# Changing a minibinder against a Streptomyces TetR/AcrR regulator

The target is a TetR/AcrR family transcriptional regulator from Streptomyces.

Target sequence: MPKQVDHRERREAIARALWRVVDLRGVQHLSLREIAREAGISHGQLQHYFASRQALLTFAMDFAAEQTTQRISRSLEQLGDPPHPRDVLRLTLTEMLPLHADARATSRMNAAYVLEALHDEEVLARTRDAMAQGRAQMEGLIRRAIADGHIDSTRDPATETDLLLALTGFATLIELRVIDPQDVLKAVDQHLDRLFDQ

Starting binder sequence: MSVEEYIEKVKELLKLSAEDDDPYTKLVYLAAAKYTIKNLLLQLAEELWGDEEEKEKYYKKAKELSEEVVKAQIKASEEVKEKKKEEEEE

Predicted starting complex, target first:
Amino acid sequence: MPKQVDHRERREAIARALWRVVDLRGVQHLSLREIAREAGISHGQLQHYFASRQALLTFAMDFAAEQTTQRISRSLEQLGDPPHPRDVLRLTLTEMLPLHADARATSRMNAAYVLEALHDEEVLARTRDAMAQGRAQMEGLIRRAIADGHIDSTRDPATETDLLLALTGFATLIELRVIDPQDVLKAVDQHLDRLFDQ
Amino acid sequence: MSVEEYIEKVKELLKLSAEDDDPYTKLVYLAAAKYTIKNLLLQLAEELWGDEEEKEKYYKKAKELSEEVVKAQIKASEEVKEKKKEEEEE
Repeated sequence: MPKQVDHRERREAIARALWRVVDLRGVQHLSLREIAREAGISHGQLQHYFASRQALLTFAMDFAAEQTTQRISRSLEQLGDPPHPRDVLRLTLTEMLPLHADARATSRMNAAYVLEALHDEEVLARTRDAMAQGRAQMEGLIRRAIADGHIDSTRDPATETDLLLALTGFATLIELRVIDPQDVLKAVDQHLDRLFDQ
Repeated sequence: MSVEEYIEKVKELLKLSAEDDDPYTKLVYLAAAKYTIKNLLLQLAEELWGDEEEKEKYYKKAKELSEEVVKAQIKASEEVKEKKKEEEEE
């Protein structure tokens, strides 16, 4: 439907404006008026597309996830065929870290969304579902790596998945600017080397 | 995991970090602690849904743990810098 496609493009443009505001000023300064200004539209026009700050944040989160998936897919095309699972996991983990503008904005939005879950049951449910889906996808990668002989078969896939996801906790170090991002990547690489050391 | 089990896991990860000699390994434990706190926030939201007073109590405890983890992250980051200087001088 032509109007549906045009409407989505407008919502995506507003979401990108939100990402820029979050990246530049953080979540504490996130207002619909500021986002509308960044998007080059009126406050009333923004409210036509998003009934609330929460609705915009939810859409922006979903859109960010789609964009991240697309970036990972494109990067995987540049790796071997098939790409080595260590490289796939490293790429996935580094895309979950605030190492570039889009990832920083996504990281900050994720933190704000988790806090919204304290007071909004729909946000809580969506957050838990999204985390479960991400966990299942990563566990699938590990199970395939074990089946293909890249990871020792005595490793528990569920436990190793949790340990990899735990590395997303490095986001705080990067956002606080108290450590060189390359040192974070070294720590990630040390962990992956252990996981793949047969 | 329950709210209390997540809290105990954060405390355990802080202890493991403090006991380790390798600052990169310390940072891995502390990253896991931050990830565990994220899960703690979601768990307290679900487990204590509708009990705003108790939810606020545990949220305050989660914030205190988060501050402790951040302090440890800063300290471990300084240890990484010192280790890198020693390696360059050798």

Every structure and binding outcome here comes from computation rather than experiment.

## Trial 1: p.Asp22Glu + p.Glu46Arg

The binder's Asp22, in a loop, has no steady target contact, while Glu46 on helix 2 forms a salt bridge with the target's Arg128. Is this variant predicted to hold the target more tightly than the starting design?

Result: Seemingly not; its grip loosens greatly, and the start remains the running best. No reliable pose emerges. Arginine facing arginine probably turns attraction into repulsion, though Glu22 may contribute.

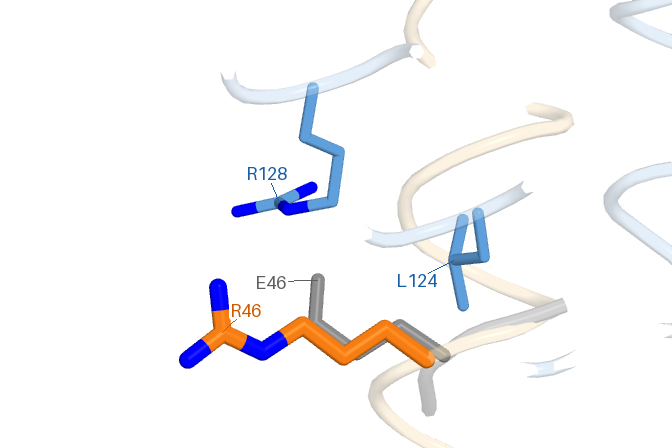
The p.Glu46Arg change near the target's Leu124 and Arg128, with the old side chain gray, the new one orange and target residues blue. In every panel, a dashed line is a polar contact in that particular model; the text counts only contacts that most of the models share.

## Trial 2: p.Leu27Ile + p.Lys81Leu

The binder's Leu27 (helix 2) rests against the target's Leu173, and Lys81 (helix 3) grazes the target's Val178. Do these changes compromise predicted binding?

Result: Yes, severely. The binder has no dependable placement. Isoleucine branches closer to the backbone and may fit poorly, but the lost lysine could matter too.

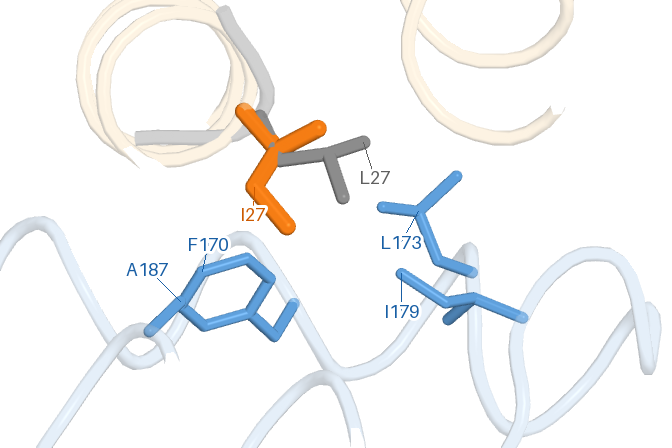
The p.Leu27Ile change with the target's Phe170, Leu173, Ile179 and Ala187.

## Trial 3: p.Lys38Met

The binder's Lys38 (helix 2) lies against the target's Val114 and Met131. Claim: methionine makes a better predicted binder. Agree or disagree?

Result: Disagree; it is predicted to bind worse. Met38 touches the same residues, so contacts do not explain the loss. Lysine's charged tip may be useful even beside nonpolar neighbours.

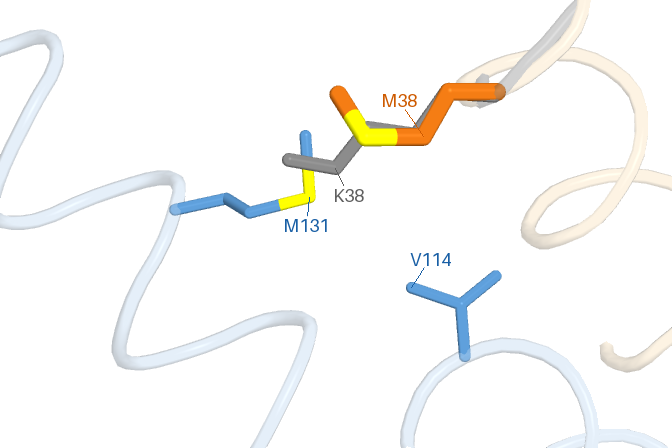
The p.Lys38Met change beside the target's Val114 and Met131.

## Trial 4: p.Ala45Val + p.Ile74Lys

The binder's Ala45 (helix 2) nestles against the target's Leu118 and Leu124, while Ile74 (helix 3) brushes the target's Val178. Would you expect these changes to loosen the hold?

Result: Yes, the modelled hold loosens sharply. Val45 only skims the leucines, and Lys74 finds no steady partner. The binder's Leu27 trades the target's Leu173 for Ile179, and its Asp22 gains a hydrogen bond to the target's Gln190, but the binder loses contacts with Gly169 and Met131. Valine may prop the surfaces apart, although neither change is isolated.

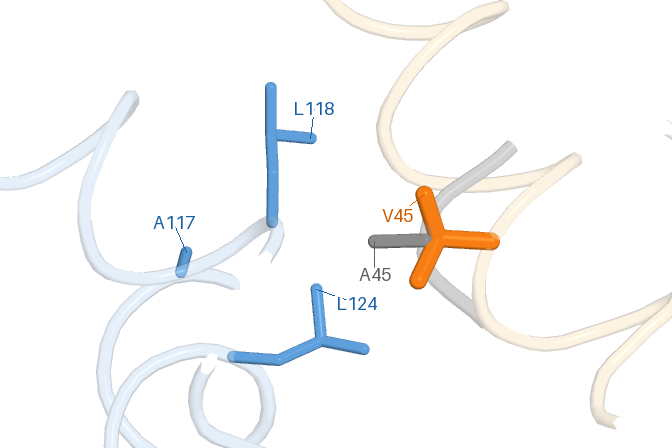
The p.Ala45Val change with the target's Ala117, Leu118 and Leu124.

## Trial 5: p.Ala45Tyr + p.Tyr59Trp

The binder's Ala45 meets the target's Leu118 and Leu124, and Tyr59 (helix 3) covers the target's Leu115 and Leu118. Could these changes cost some grip?

Result: Yes, the predicted grip is far looser, with no trustworthy pose. Two enlarged side chains probably crowd the target's Leu118.

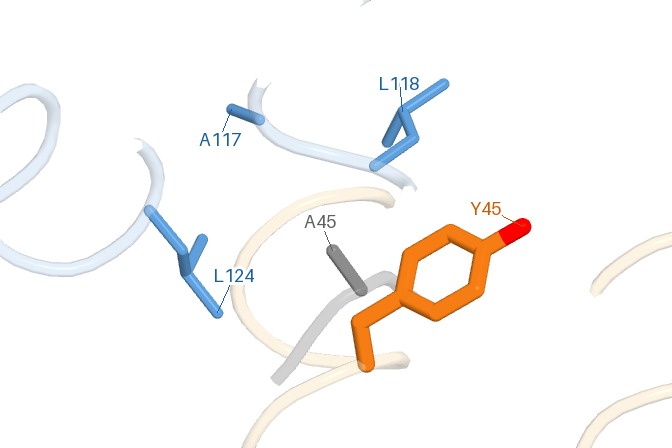
The p.Ala45Tyr change near the target's Ala117, Leu118 and Leu124.

## Trial 6: p.Ala32Val + p.Leu42Tyr

On the binder's helix 2, Ala32 grazes the target's Ala166, and Leu42 sits against the target's Val114, Thr127 and Met131. Does this variant hold on more tightly?

Result: Seemingly not; its computed grip is much weaker. Val32 now presses on the target's Ala166, and Tyr42 adds the target's Ala117. However, the binder's Leu27, Lys38 and Lys84 lose packing against the target's Leu173, Met131 and Asp183, respectively. Added bulk may disturb the wider fit.

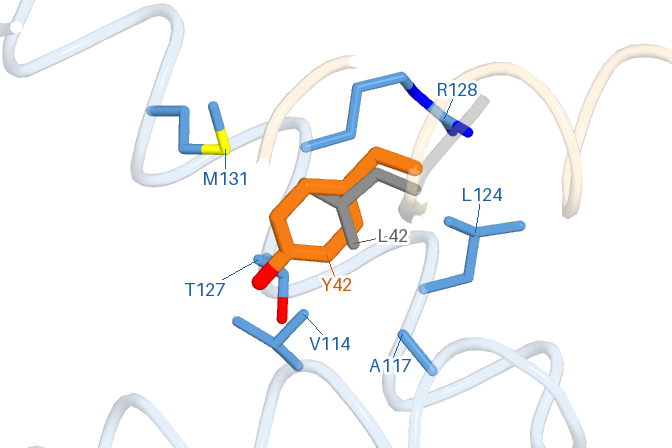
The p.Leu42Tyr change among the target's Val114, Ala117, Thr127 and Met131.

## Trial 7: p.Ala45Val + p.Lys81Pro

The binder's Ala45 tucks against the target's Leu118 and Leu124, and Lys81 lightly touches the target's Val178. Does this pair compromise binding relative to the running best?

Result: Yes, predicted binding suffers heavily, and the pose is uncertain. Proline lacks the backbone NH that helices use for hydrogen bonding, so it may distort helix 3, while valine may again be too large.

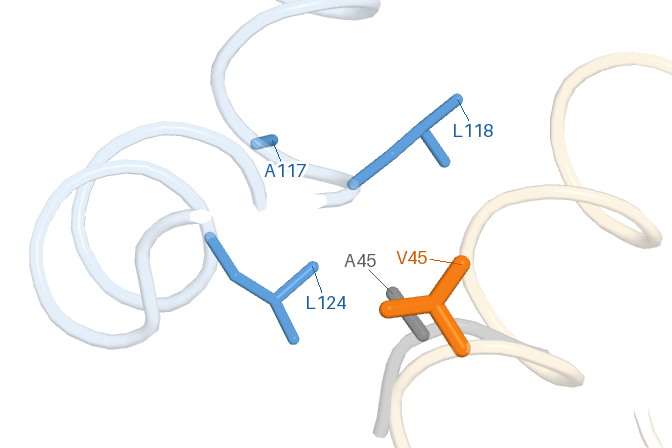
The p.Ala45Val change beside the target's Leu118 and Leu124.

## Trial 8: p.Tyr35Ile

The binder's Tyr35 (helix 2) lies across the target's Leu165 and Ala166. Claim: isoleucine gives a better binder than the running best. Agree or disagree?

Result: Disagree; it is predicted to bind far worse, with no convincing pose. A short, branched side chain probably cannot replace the ring's broad, flat surface.

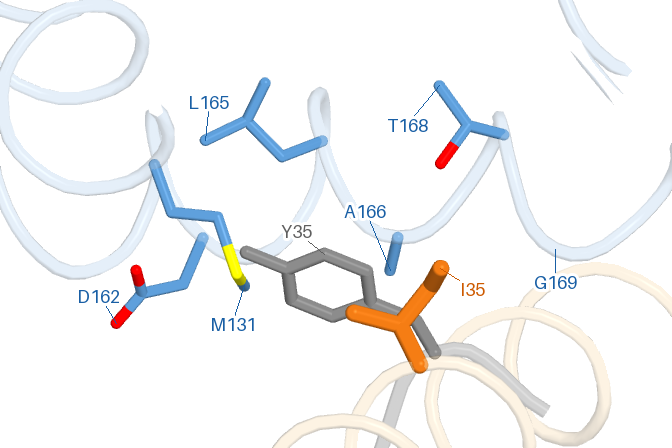
The p.Tyr35Ile change with the target's Asp162, Leu165, Ala166 and Gly169.

## Trial 9: p.Val28Asn

The binder's Val28 (helix 2) contacts the target's Leu167. Would you expect asparagine to loosen the hold?

Result: No, the predicted hold tightens greatly, and this becomes the running best. Asn28 merely brushes the target's Phe170. Elsewhere, the binder's Gln73 gains a hydrogen bond to the backbone of the target's Gly169, and its Ile74 settles against the target's Leu176. The binder's Tyr24, Lys38 and Lys84 lose some packing. Removing valine may let helix 3 seat better.

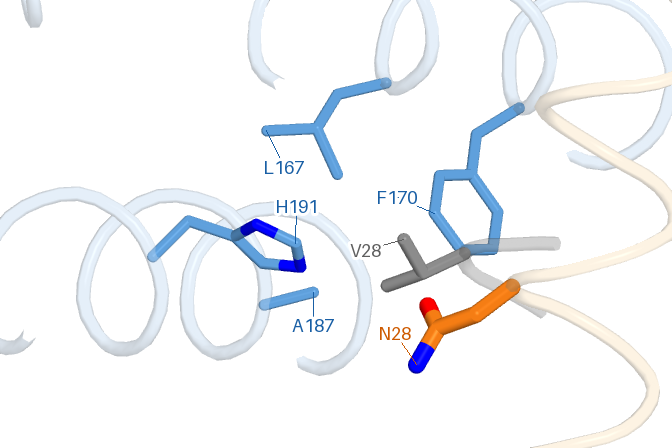
The p.Val28Asn change near the target's Leu167 and Phe170.

## Trial 10: p.Lys55Arg

The binder's Lys55 (helix 3) hydrogen-bonds to the backbone of the target's Leu118. Could arginine cost some grip?

Result: Yes, the modelled grip loosens markedly. Arg55 keeps that bond, but the binder's Gln73 and Ile74 lose their newly gained contacts. The larger charged group may nudge helix 3, though nothing local explains the loss.

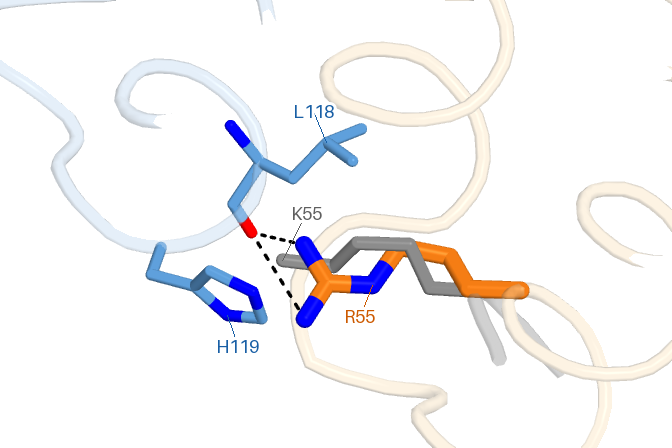
The p.Lys55Arg change beside the target's Leu118 and His119.

## Trial 11: p.Glu46Ala + p.Ser77Pro

The binder's Glu46 pairs with the target's Arg128, while Ser77 (helix 3) touches the target's Val178 and hydrogen-bonds to its backbone. Does this variant hold on more tightly?

Result: Seemingly not; the predicted grip is far weaker, and no credible pose remains. Both polar links are removed and proline may kink the helix, so either change could be responsible.

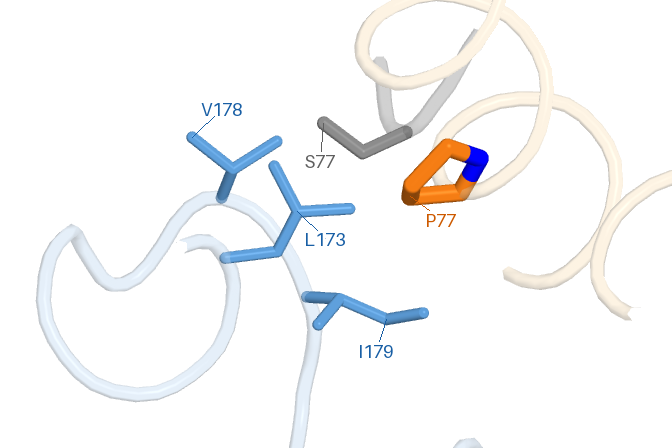
The p.Ser77Pro change with the target's Leu173, Val178 and Ile179.

## Trial 12: p.Ile74Tyr

The binder's Ile74 leans on the target's Leu176. Does tyrosine compromise binding relative to the running best?

Result: Yes, predicted binding falls steeply. Tyr74 reaches both Leu176 and Val178 on the target, but the binder's Gln73 loses its backbone hydrogen bond. The ring may hold helix 3 too far out.

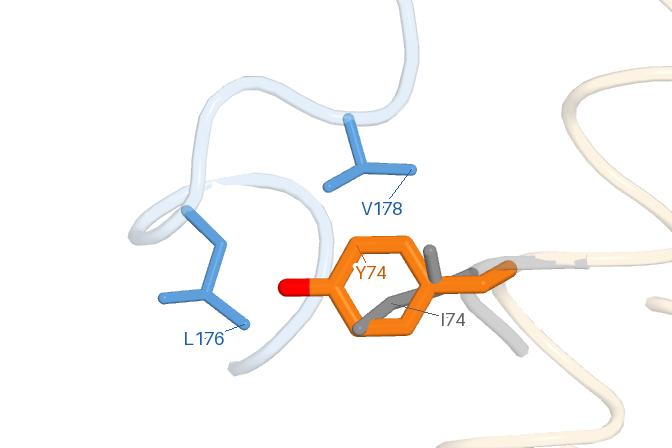
The p.Ile74Tyr change beside the target's Leu176 and Val178.

## Trial 13: p.Asn28Ile

The binder's Asn28 just reaches the target's Phe170. Claim: isoleucine here makes a better binder. Agree or disagree?

Result: Disagree; computed binding is worse. Ile28 makes the same faint contact. The binder's Tyr24, Lys38 and Lys84 regain packing, but its Ser77 loses the hydrogen bond to the target's Val178. Since valine also trails asparagine, this position seems to disfavor nonpolar side chains that branch near the backbone.

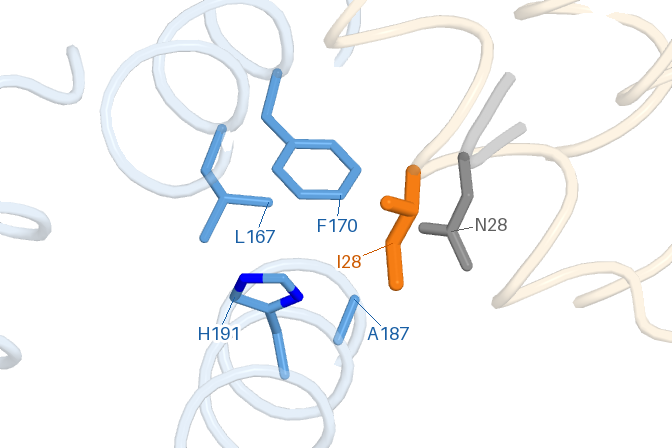
The p.Asn28Ile change near the target's Leu167 and Phe170.

## Trial 14: p.Lys81Ile

The binder's Lys81 skims the target's Val178. Would you expect isoleucine to loosen the hold?

Result: Yes, the predicted hold loosens. Ile81 makes no firmer contact, and the binder's Ser77 loses its hydrogen bond. Lysine's flexibility, or its charge near the target's Asp183, may suit this edge better.

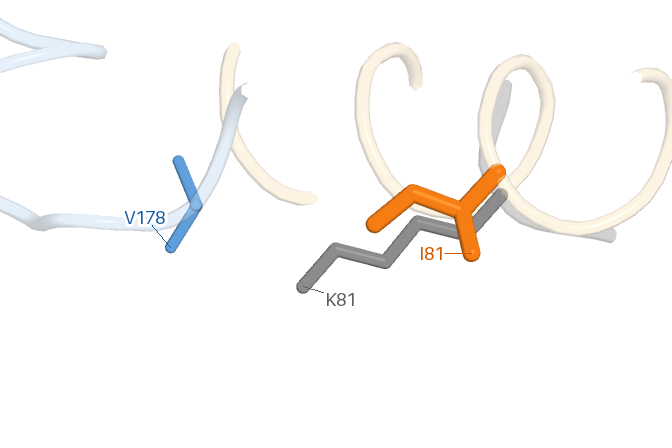
The p.Lys81Ile change beside the target's Val178.

## Trial 15: p.Leu44Tyr

The binder's Leu44 (helix 2) rests on the target's Leu118. Could tyrosine cost some grip?

Result: Yes, much of the predicted grip goes, and the binder cannot be placed reliably. The binder's Ala45 and Tyr59 already flank the same leucine, probably leaving little room for another ring.

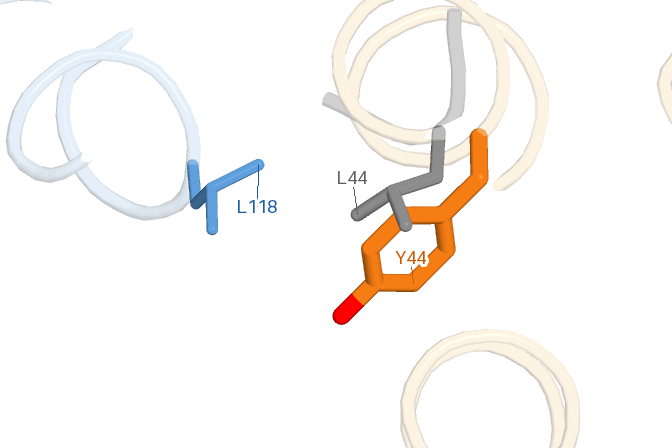
The p.Leu44Tyr change beside the target's Leu118.

## Trial 16: p.Glu46Ala + p.Lys81Glu

The binder's Glu46 forms a salt bridge with the target's Arg128, and Lys81 grazes the target's Val178. Does this variant hold on more tightly?

Result: Seemingly not; the modelled grip weakens greatly. Ala46 touches the target's Arg128 without pairing charges, and Glu81 sits near the target's equally negative Asp183. Lost attraction and new repulsion probably both contribute.

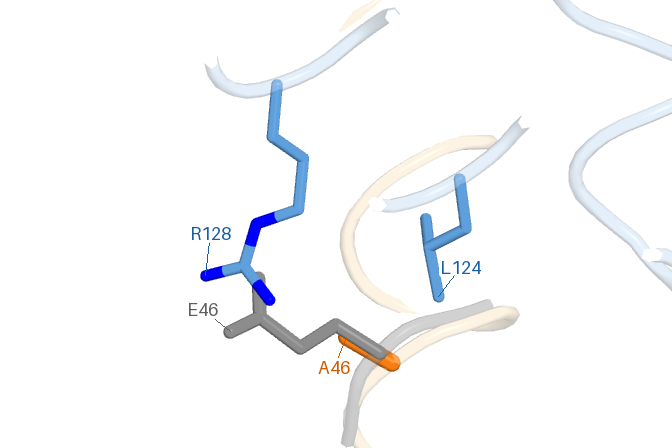
The p.Glu46Ala change with the target's Leu124 and Arg128.

## Trial 17: p.Tyr24Met + p.Ser66Asp

In the running best, neither the binder's Tyr24 (helix 2) nor its Ser66 (helix 3) has a steady target contact. Do these changes compromise binding?

Result: No, they are a predicted improvement, and both join the running best. Met24 brushes the target's Asp183 and Ala187, while Asp66 has no steady partner. The binder's Lys38 recovers the target's Val114, and its Lys84 gains a salt bridge with the target's Asp180. The benefit seems indirect and cannot be assigned to either change.

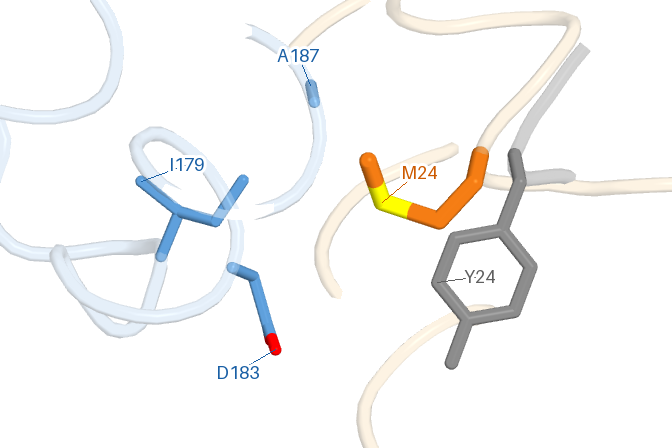
The p.Tyr24Met change near the target's Ile179, Asp183 and Ala187.

## Trial 18: p.Leu27Arg + p.Glu46Ile

The binder's Leu27 sits against the target's Phe170 and Leu173, and Glu46 pairs with the target's Arg128. Claim: this variant binds better than the running best. Agree or disagree?

Result: Disagree; it is predicted to bind far worse, and the pose shifts. Arg27 meets the target's Phe170 and Ile179, and Ile46 meets the target's Leu124. The binder's Lys38 and Leu42 leave the target's Val114, and the bridge to its Asp180 disappears. Placing a charge in a nonpolar patch while removing the Arg128 pairing probably unsettles both ends.

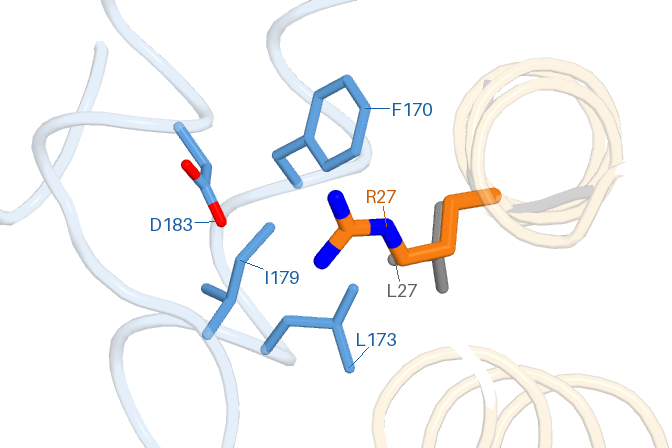
The p.Leu27Arg change among the target's Phe170, Leu173 and Ile179.

## The final design

The overall best carries p.Tyr24Met + p.Val28Asn + p.Ser66Asp. It has a confidently modelled interface and is predicted to bind far better than the start.

Final binder sequence: MSVEEYIEKVKELLKLSAEDDDPMTKLNYLAAAKYTIKNLLLQLAEELWGDEEEKEKYYKKAKELDEEVVKAQIKASEEVKEKKKEEEEE

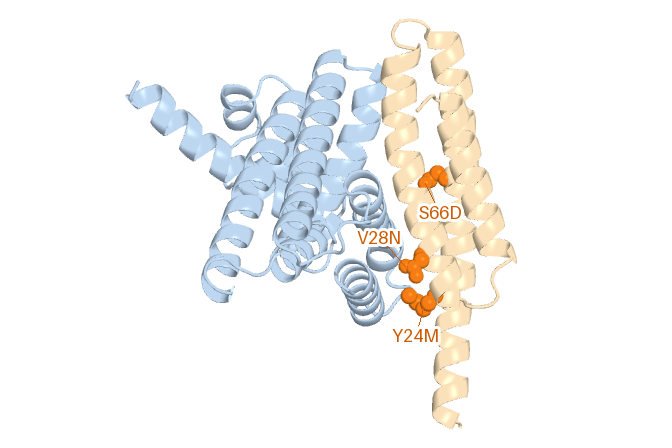
The final complex, with the target pale blue, the binder pale orange and side chains that differ from the start as orange spheres.

## What this target wants

The predictions favor a closely fitted, largely nonpolar face on the binder's helix 2. Leu27 and Ala31 cover the target's Gly169, Phe170 and Leu173, and Tyr35 lays a ring across the target's Leu165 and Ala166. Lys38, Leu41 and Leu42 meet the target's Val114. Leu44, a small Ala45 and helix 3's Tyr59 surround the target's Leu118, with the binder's Trp49 covering the adjoining stretch.

They also favor specific polar partners: an acid at binder position 46 for the target's Arg128, Lys84 for the target's Asp180 and Asp183, and Lys55 and Gln73 for the target's backbone. On the binder, asparagine is preferred to valine or isoleucine at 28, isoleucine to tyrosine at 74, and lysine to the alternatives tried at 38, 55 and 81. Met24 and Asp66 are supported only as a pair.

The predictions disfavor extra bulk at binder positions 42, 44 and 45, proline in helix 3, and like charges facing each other, though most of that evidence comes from paired changes. A side chain that touches more of the target can still lower predicted binding if contacts elsewhere give way.